Antibody Fv variants against a putative pterin-4-alpha-carbinolamine dehydratase

The starting design was an antibody Fv set against a mostly helical face of the putative pterin-4-alpha-carbinolamine dehydratase of Mycobacterium leprae. All structures and binding effects here were predicted, and experiments might show otherwise.

Target: MTVLTDEQVDAALLDLNDWKHTDGALCRSIKFPTFLAGIDAVCRVAEHAETKDHHPDIDIRYRTVTFILVTHYADGITKKDITMARDIDRLIGD

Starting design: VH: QITLKESGPTLVKPTQTLTLTCTFSGFSLATDPVIISWIRQPPGKALEWLALIWKLGSTENNPSLKSRLTVTKDTSKNQVVLTMTNMDPVDTATYYCAREDVTLGLEYWGQGTLVTVSS VL: DIQMTQSPSSLSTSVGDRVTITCRASQGIRNGLAWYQQKPGKAPKLLIYEASTLYSGVASRFSGSGSGTDFTFTISSLQPEDVATYFCQQIQRYPQTFGQGTKLEIK

The predicted pose of the binder on its target:
Amino acid sequence: MTVLTDEQVDAALLDLNDWKHTDGALCRSIKFPTFLAGIDAVCRVAEHAETKDHHPDIDIRYRTVTFILVTHYADGITKKDITMARDIDRLIGD
Amino acid sequence: QITLKESGPTLVKPTQTLTLTCTFSGFSLATDPVIISWIRQPPGKALEWLALIWKLGSTENNPSLKSRLTVTKDTSKNQVVLTMTNMDPVDTATYYCAREDVTLGLEYWGQGTLVTVSS
Amino acid sequence: DIQMTQSPSSLSTSVGDRVTITCRASQGIRNGLAWYQQKPGKAPKLLIYEASTLYSGVASRFSGSGSGTDFTFTISSLQPEDVATYFCQQIQRYPQTFGQGTKLEIK
């Protein structure tokens, strides 16, 4: 498990435009059209994360959901975080 | 062991509504974390992604088809249903259902059913 | 929408030849690309996912490469059973979109 450098993370984020590198983690916030749409999206992400054994932190504030990715075991951002960010984008849809 | 099979009419008149059913075996819509997608292919042309339905029932539709598409599921029958309104001859295509994986793409496909739209 | 431009549209070559097919995405998709084989009258079959990973049970003569916007699919030594149409698909953003296909034939 290799912690990515800041340069490597920034390069990966060029194709993940809605994600930000903040405080040593990858973060994306989404405002959903309804509260239940956000809960549906969280459920899809949670089920996938369980399958991959790699889980984001999830913060839910009404219709705004924030996903936070870091590999706690490695104390940094790894390829697993980049891959999960991409998977989350696919799972939340529009 | 995993199979998907499309069923429904093979001939539809213009303006009519098409209803296609995808029936599954080898996995359960009720318990398995699956995504079911609908894809069509006009004769000799490219594949076009139509819609999907997530395990919990929310959907994504191709915006080029706007509100013409409805996807629902019946977990008790292990089925997903595509409804497409206001059919036109340009909608003549083979319609497929497929099981999608977020990493793999369209992993398991049904055999497809040709739907002809003709007066 | 992300447009997928596939080249060539058709290809006629000999058994044993190396075959190369390309796809270009109108926007970056990292490795969110799959390749499919479709034989006449049949549903497509997944060959390659994540741009370069061979799907289980697929022959090793098939390979893929690329990331971002430019992707390549290769058959190292064409076999008679490889006559088919090949499609790429981006799965990164909705609506998911396909290349127009490459019809592969043997001379």

With each chain numbered sequentially, VH W54 lay against target R44, VH L56 against target C43, and VH P33 and K55 against target E47. VH V102 nestled among target H48, D87, R90 and L91, while the VL loops reached target D15, R86, R90 and G93. Each trial edited the best design so far, called the parent.

Trial 1. VL Q96V replaced a CDR-L3 glutamine that had no steady target contact. Predicted binding was probably reduced, and the parent stayed. The valine only grazed target R90, and VH gained salt bridges elsewhere, so the contacts did not explain the result.

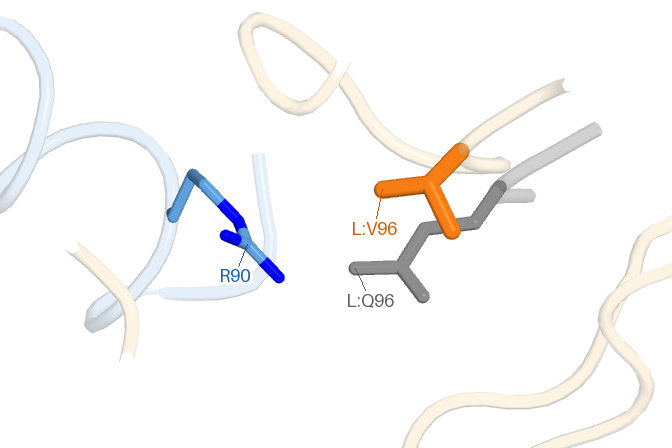
VL Q96V near target R90, with the old side chain gray, the new one orange and target residues blue. Each close-up shows one of several predicted models, with close polar atoms joined by dashes; a bond that most other predictions lack is treated as absent in the text.

Trial 2. VH E60K reversed the charge of a CDR-H2 residue that hydrogen-bonded to the backbone of target D94. The edit was expected to hurt and was dropped. The Fv could not be placed reliably, though repulsion from the site's arginines was a possible cause.

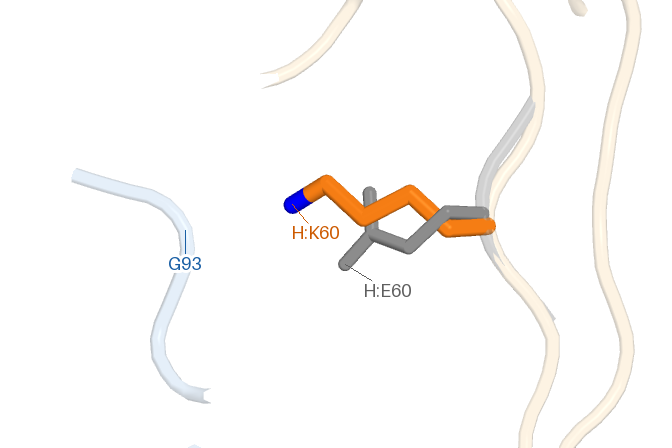
VH E60K near target G93, with the old binder laid onto the new pose.

Trial 3. VH P33H+E60Y changed the CDR-H1 proline resting on target E47 and the glutamate bonded to target D94. This variant was a far poorer predicted binder and was discarded. Its pose was uncertain. Either larger ring might have crowded the interface.

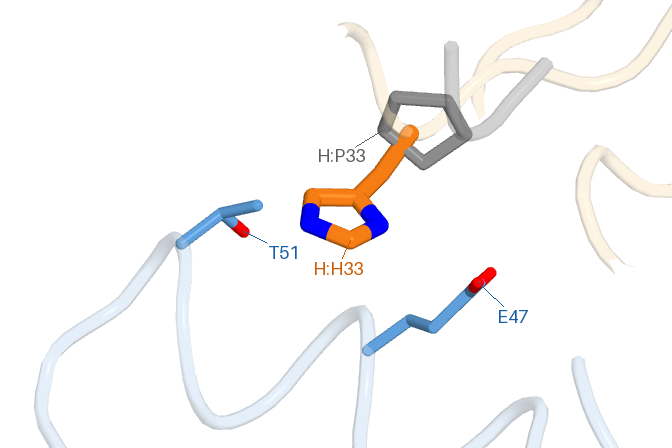
VH P33H with target E47 and T51.

Trial 4. VL N31D+G32W+E50Y altered CDR-L1 and CDR-L2, where N31 hydrogen-bonded to target R86, G32 brushed target R90 and E50 formed a salt bridge with target R86. Predicted binding was reduced, leaving the parent in place. No dependable pose emerged. Added bulk or the loss of the glutamate could have been responsible.

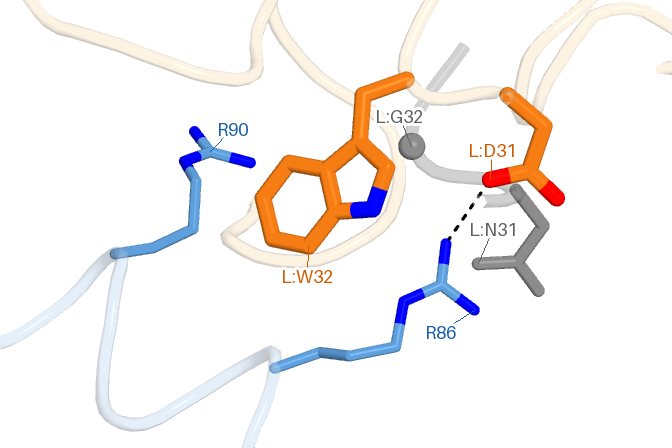
VL G32W and N31D with target R86 and R90.

Trial 5. VH K55R+T103K came with VL N31E. VH K55 had paired with target E47, VL N31 had bonded to target R86, and VH T103 in CDR-H3 had skimmed target H48, K52, D87 and R90. The set was predicted to be harmful and was not kept. Without a trustworthy pose, a poor fit for the long lysine remained only a guess.

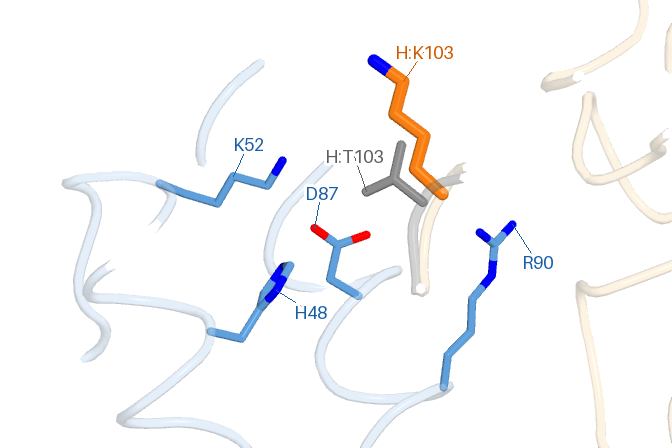
VH T103K with target H48, K52, D87 and R90.

Trial 6. VH W54F shrank the CDR-H2 aromatic ring lying on target R44. Predicted binding was greatly improved, and this became the parent. The phenylalanine touched target L91 as well as R44, VH E60 gained a salt bridge with target R44, and VL R30 bonded to the backbone of target D15. The smaller ring probably let the loop settle more snugly against the helices.

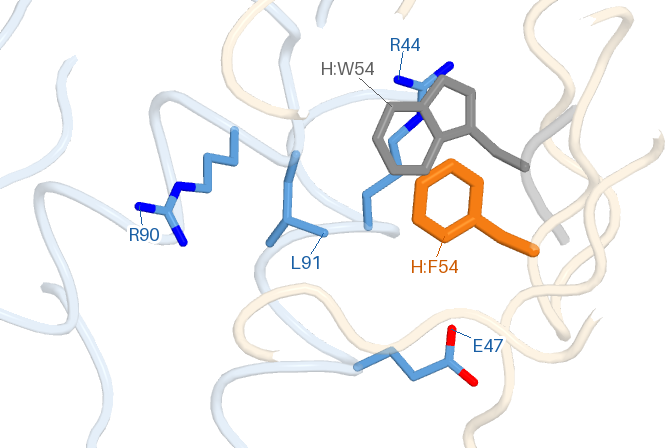
VH W54F with target R44, E47, R90 and L91.

Trial 7. VH K55S + VL N31I replaced a lysine lying against target E47 and an asparagine that now hydrogen-bonded to target R90. By the model, the variant was less likely to bind, so it was set aside. The serine's backbone bonded to target E47 and the isoleucine leaned on target R86. VL R30 lost its hold on target D15, which may have outweighed those gains.

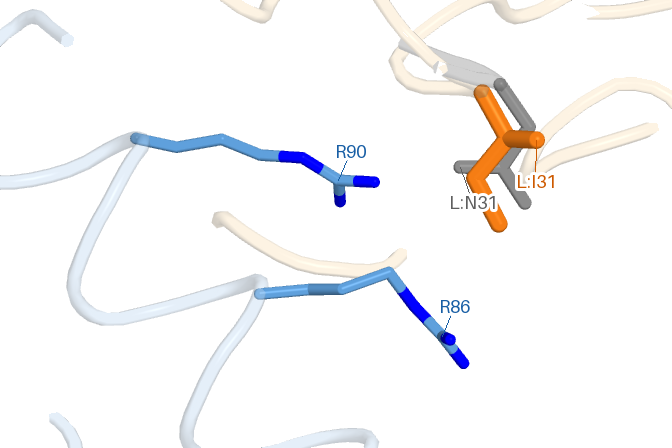
VL N31I with target R86 and R90.

Trial 8. VH T59K + VL I91Y changed a CDR-H2 threonine whose backbone bonded to target R44 and a CDR-L3 isoleucine just reaching target R90. The pair was predicted to be helpful and was carried forward. The lysine kept the backbone bond, the tyrosine packed against target R90, and the backbones of VH K55 and L56 gained bonds to target E47. Aromatic rings suit arginine's flat, charged end, which offered one explanation, but neither edit was tried alone.

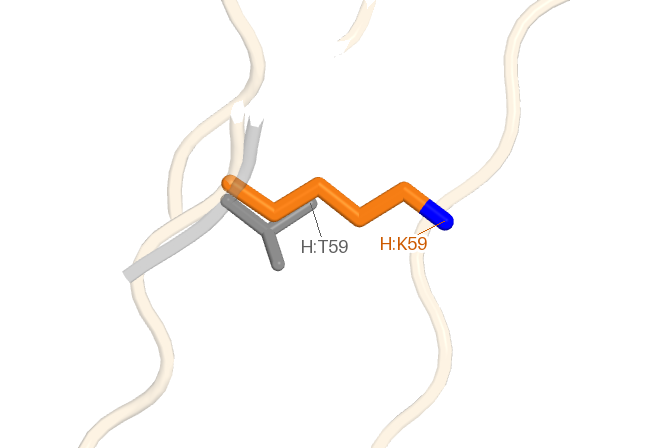
VH T59K, with no target residue close enough to be drawn.

Trial 9. VH V102N + VL G32D replaced the CDR-H3 valine seated among target H48, D87, R90 and L91, and the glycine grazing target R90. Predicted binding was sharply reduced, and the parent stood. The pose was unresolved. Burying a polar amide in place of valine may have been costly, or VL position 32 may have lacked room for a side chain.

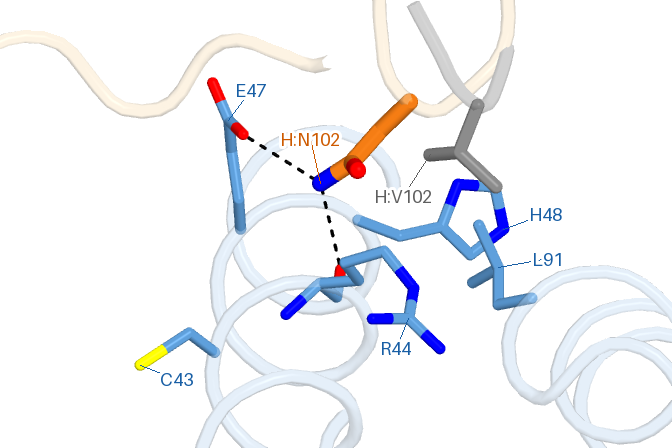
VH V102N with target C43, R44, E47, H48 and L91, the old binder laid onto the new pose.

Trial 10. VH P33T was joined by VL E50Q+Y94T. The proline had touched target E47 and T51, and the glutamate had paired with target R90 while close to the like-charged D87. The tyrosine had contacted target L91, I92 and G93. This was probably a poorer predicted binder and was not adopted. VH T33 kept the proline's contacts, but VL Q50 only brushed target T83 and R90, and VL T94 made no lasting contact. Losing the salt bridge and the tyrosine's packing plausibly cost more than removing the repulsion saved.

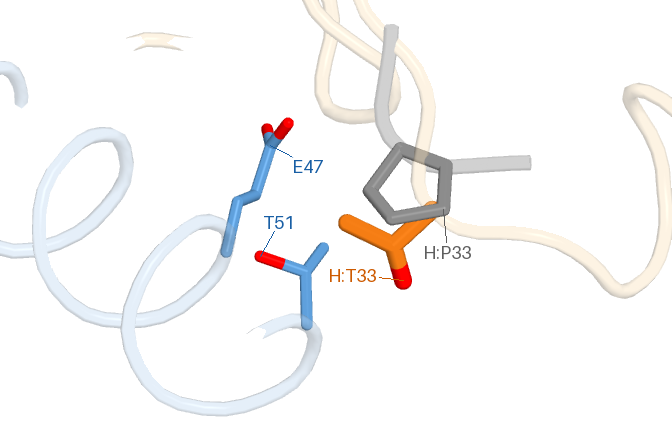
VH P33T with target E47 and T51.

Trial 11. VH T103Y enlarged a residue lightly touching target K52, D87 and R90. The edit was expected to hurt badly and was rejected. The tyrosine merely skimmed target R90, while CDR-H2 lost its backbone bonds to target E47. The ring may have shifted the Fv because it did not fit the threonine's space.

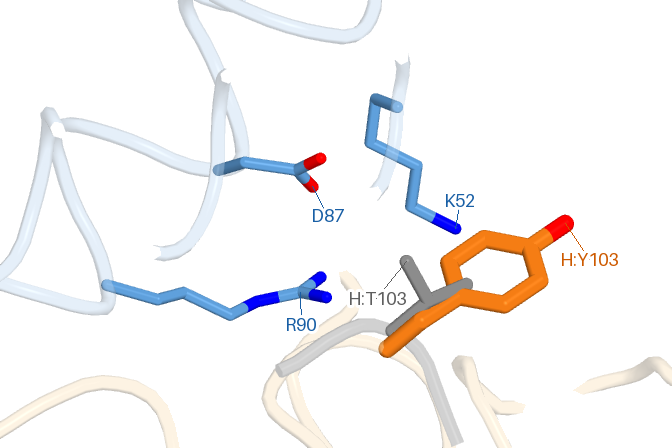
VH T103Y with target K52, D87 and R90.

Trial 12. VH K55S was combined with VL N31I+Q92N. The lysine's backbone had bonded to target E47, the asparagine to target R90, and the CDR-L3 glutamine to target R90 and D94. The result was a better predicted binder and became the parent. VH S55 kept the backbone bond, VL I31 rested on target R86, and VL N92 hardly reached target R90. Elsewhere, VH D101 paired with target K52, and VL R30 returned to target D15 while giving up its salt bridges. Since the first two edits had been unfavorable in trial 7, the difference presumably came from VL Q92N, the edits inherited from trial 8, or both.

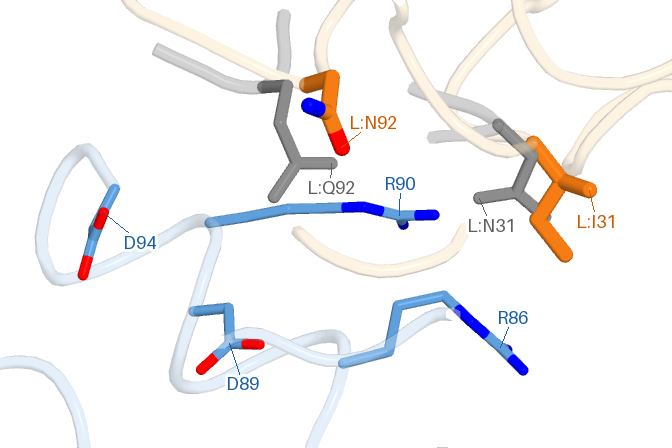
VL Q92N and N31I with target R86, D89, R90 and D94.

Trial 13. VL I31N+R93K changed the isoleucine on target R86 and a CDR-L3 arginine grazing target D94. Predicted binding was essentially unchanged, and the parent was retained. The asparagine touched target R86 and bonded to R90, and the lysine lay against target D94. These gains may have been offset by VL E50 losing its salt bridges to target R86 and R90.

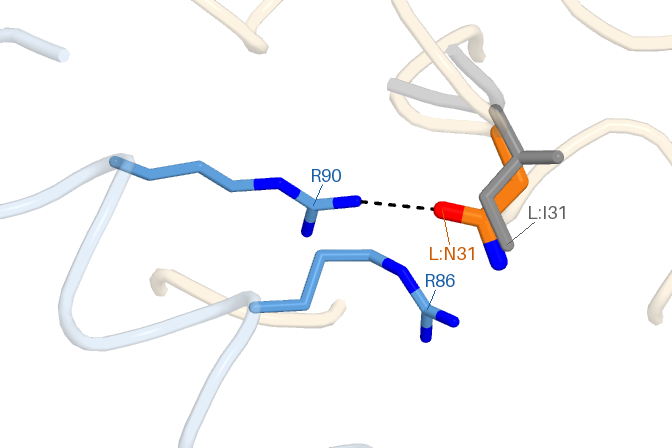
VL I31N with target R86 and R90.

Trial 14. VH L56H+T103N replaced a leucine lying on target C43 and E47 and a threonine now hydrogen-bonded to target D87. By the model, this variant was less likely to bind, and it was dropped. The histidine bonded to target D40 and E47, and the asparagine kept the bond to target D87. The cost of stripping water from polar groups, or the lost packing of VH F54 on target E47, may have exceeded the gains.

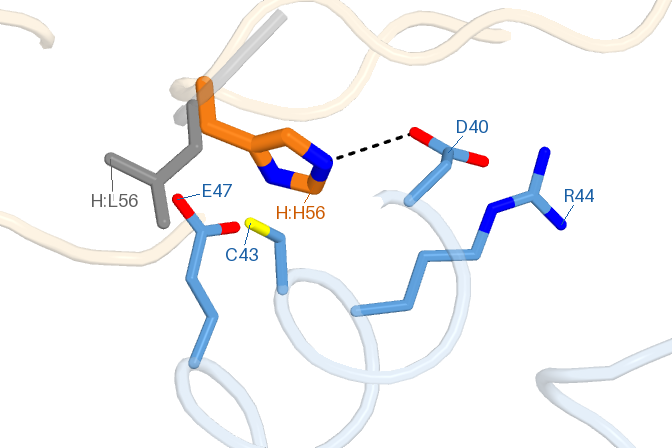
VH L56H with target D40, C43, R44 and E47.

The best design overall came from trial 12. It carried VH W54F+K55S+T59K and VL N31I+I91Y+Q92N and was a far better predicted binder than the start.

Final design: VH: QITLKESGPTLVKPTQTLTLTCTFSGFSLATDPVIISWIRQPPGKALEWLALIFSLGSKENNPSLKSRLTVTKDTSKNQVVLTMTNMDPVDTATYYCAREDVTLGLEYWGQGTLVTVSS VL: DIQMTQSPSSLSTSVGDRVTITCRASQGIRIGLAWYQQKPGKAPKLLIYEASTLYSGVASRFSGSGSGTDFTFTISSLQPEDVATYFCQQYNRYPQTFGQGTKLEIK

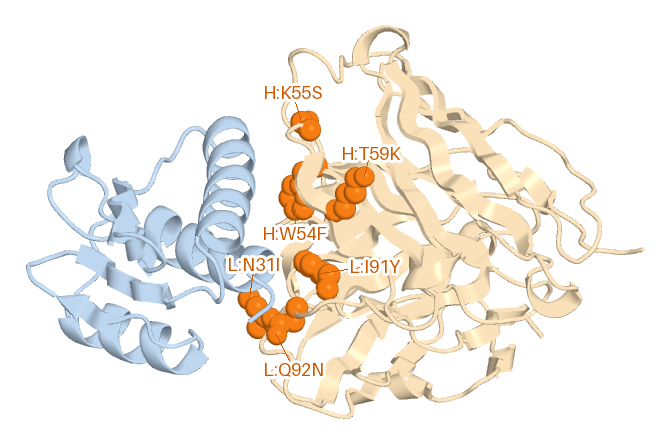
The final complex, with the target pale blue, the binder pale orange and side chains that differ from the start as orange spheres.

Against this target, the predictions favored a CDR-H2 fitted closely to target R44 and E47, with phenylalanine over tryptophan at VH 54, leucine at VH 56 and glutamate at VH 60. Around target D87 and R90, they favored a compact valine at VH 102 and threonine at VH 103. Target R86 and R90 were met by glutamate at VL 50, tyrosine at VL 91 and either isoleucine or asparagine at VL 31. Of these preferences, only those at VH 54, 60 and 103 rested on single edits. The predictions argued against lysine at VH 60 and bulk at VH 103 and, less directly, against a polar residue at VH 102 or a bulky or acidic one at VL 32. Fit appeared to matter more than extra hydrogen bonds.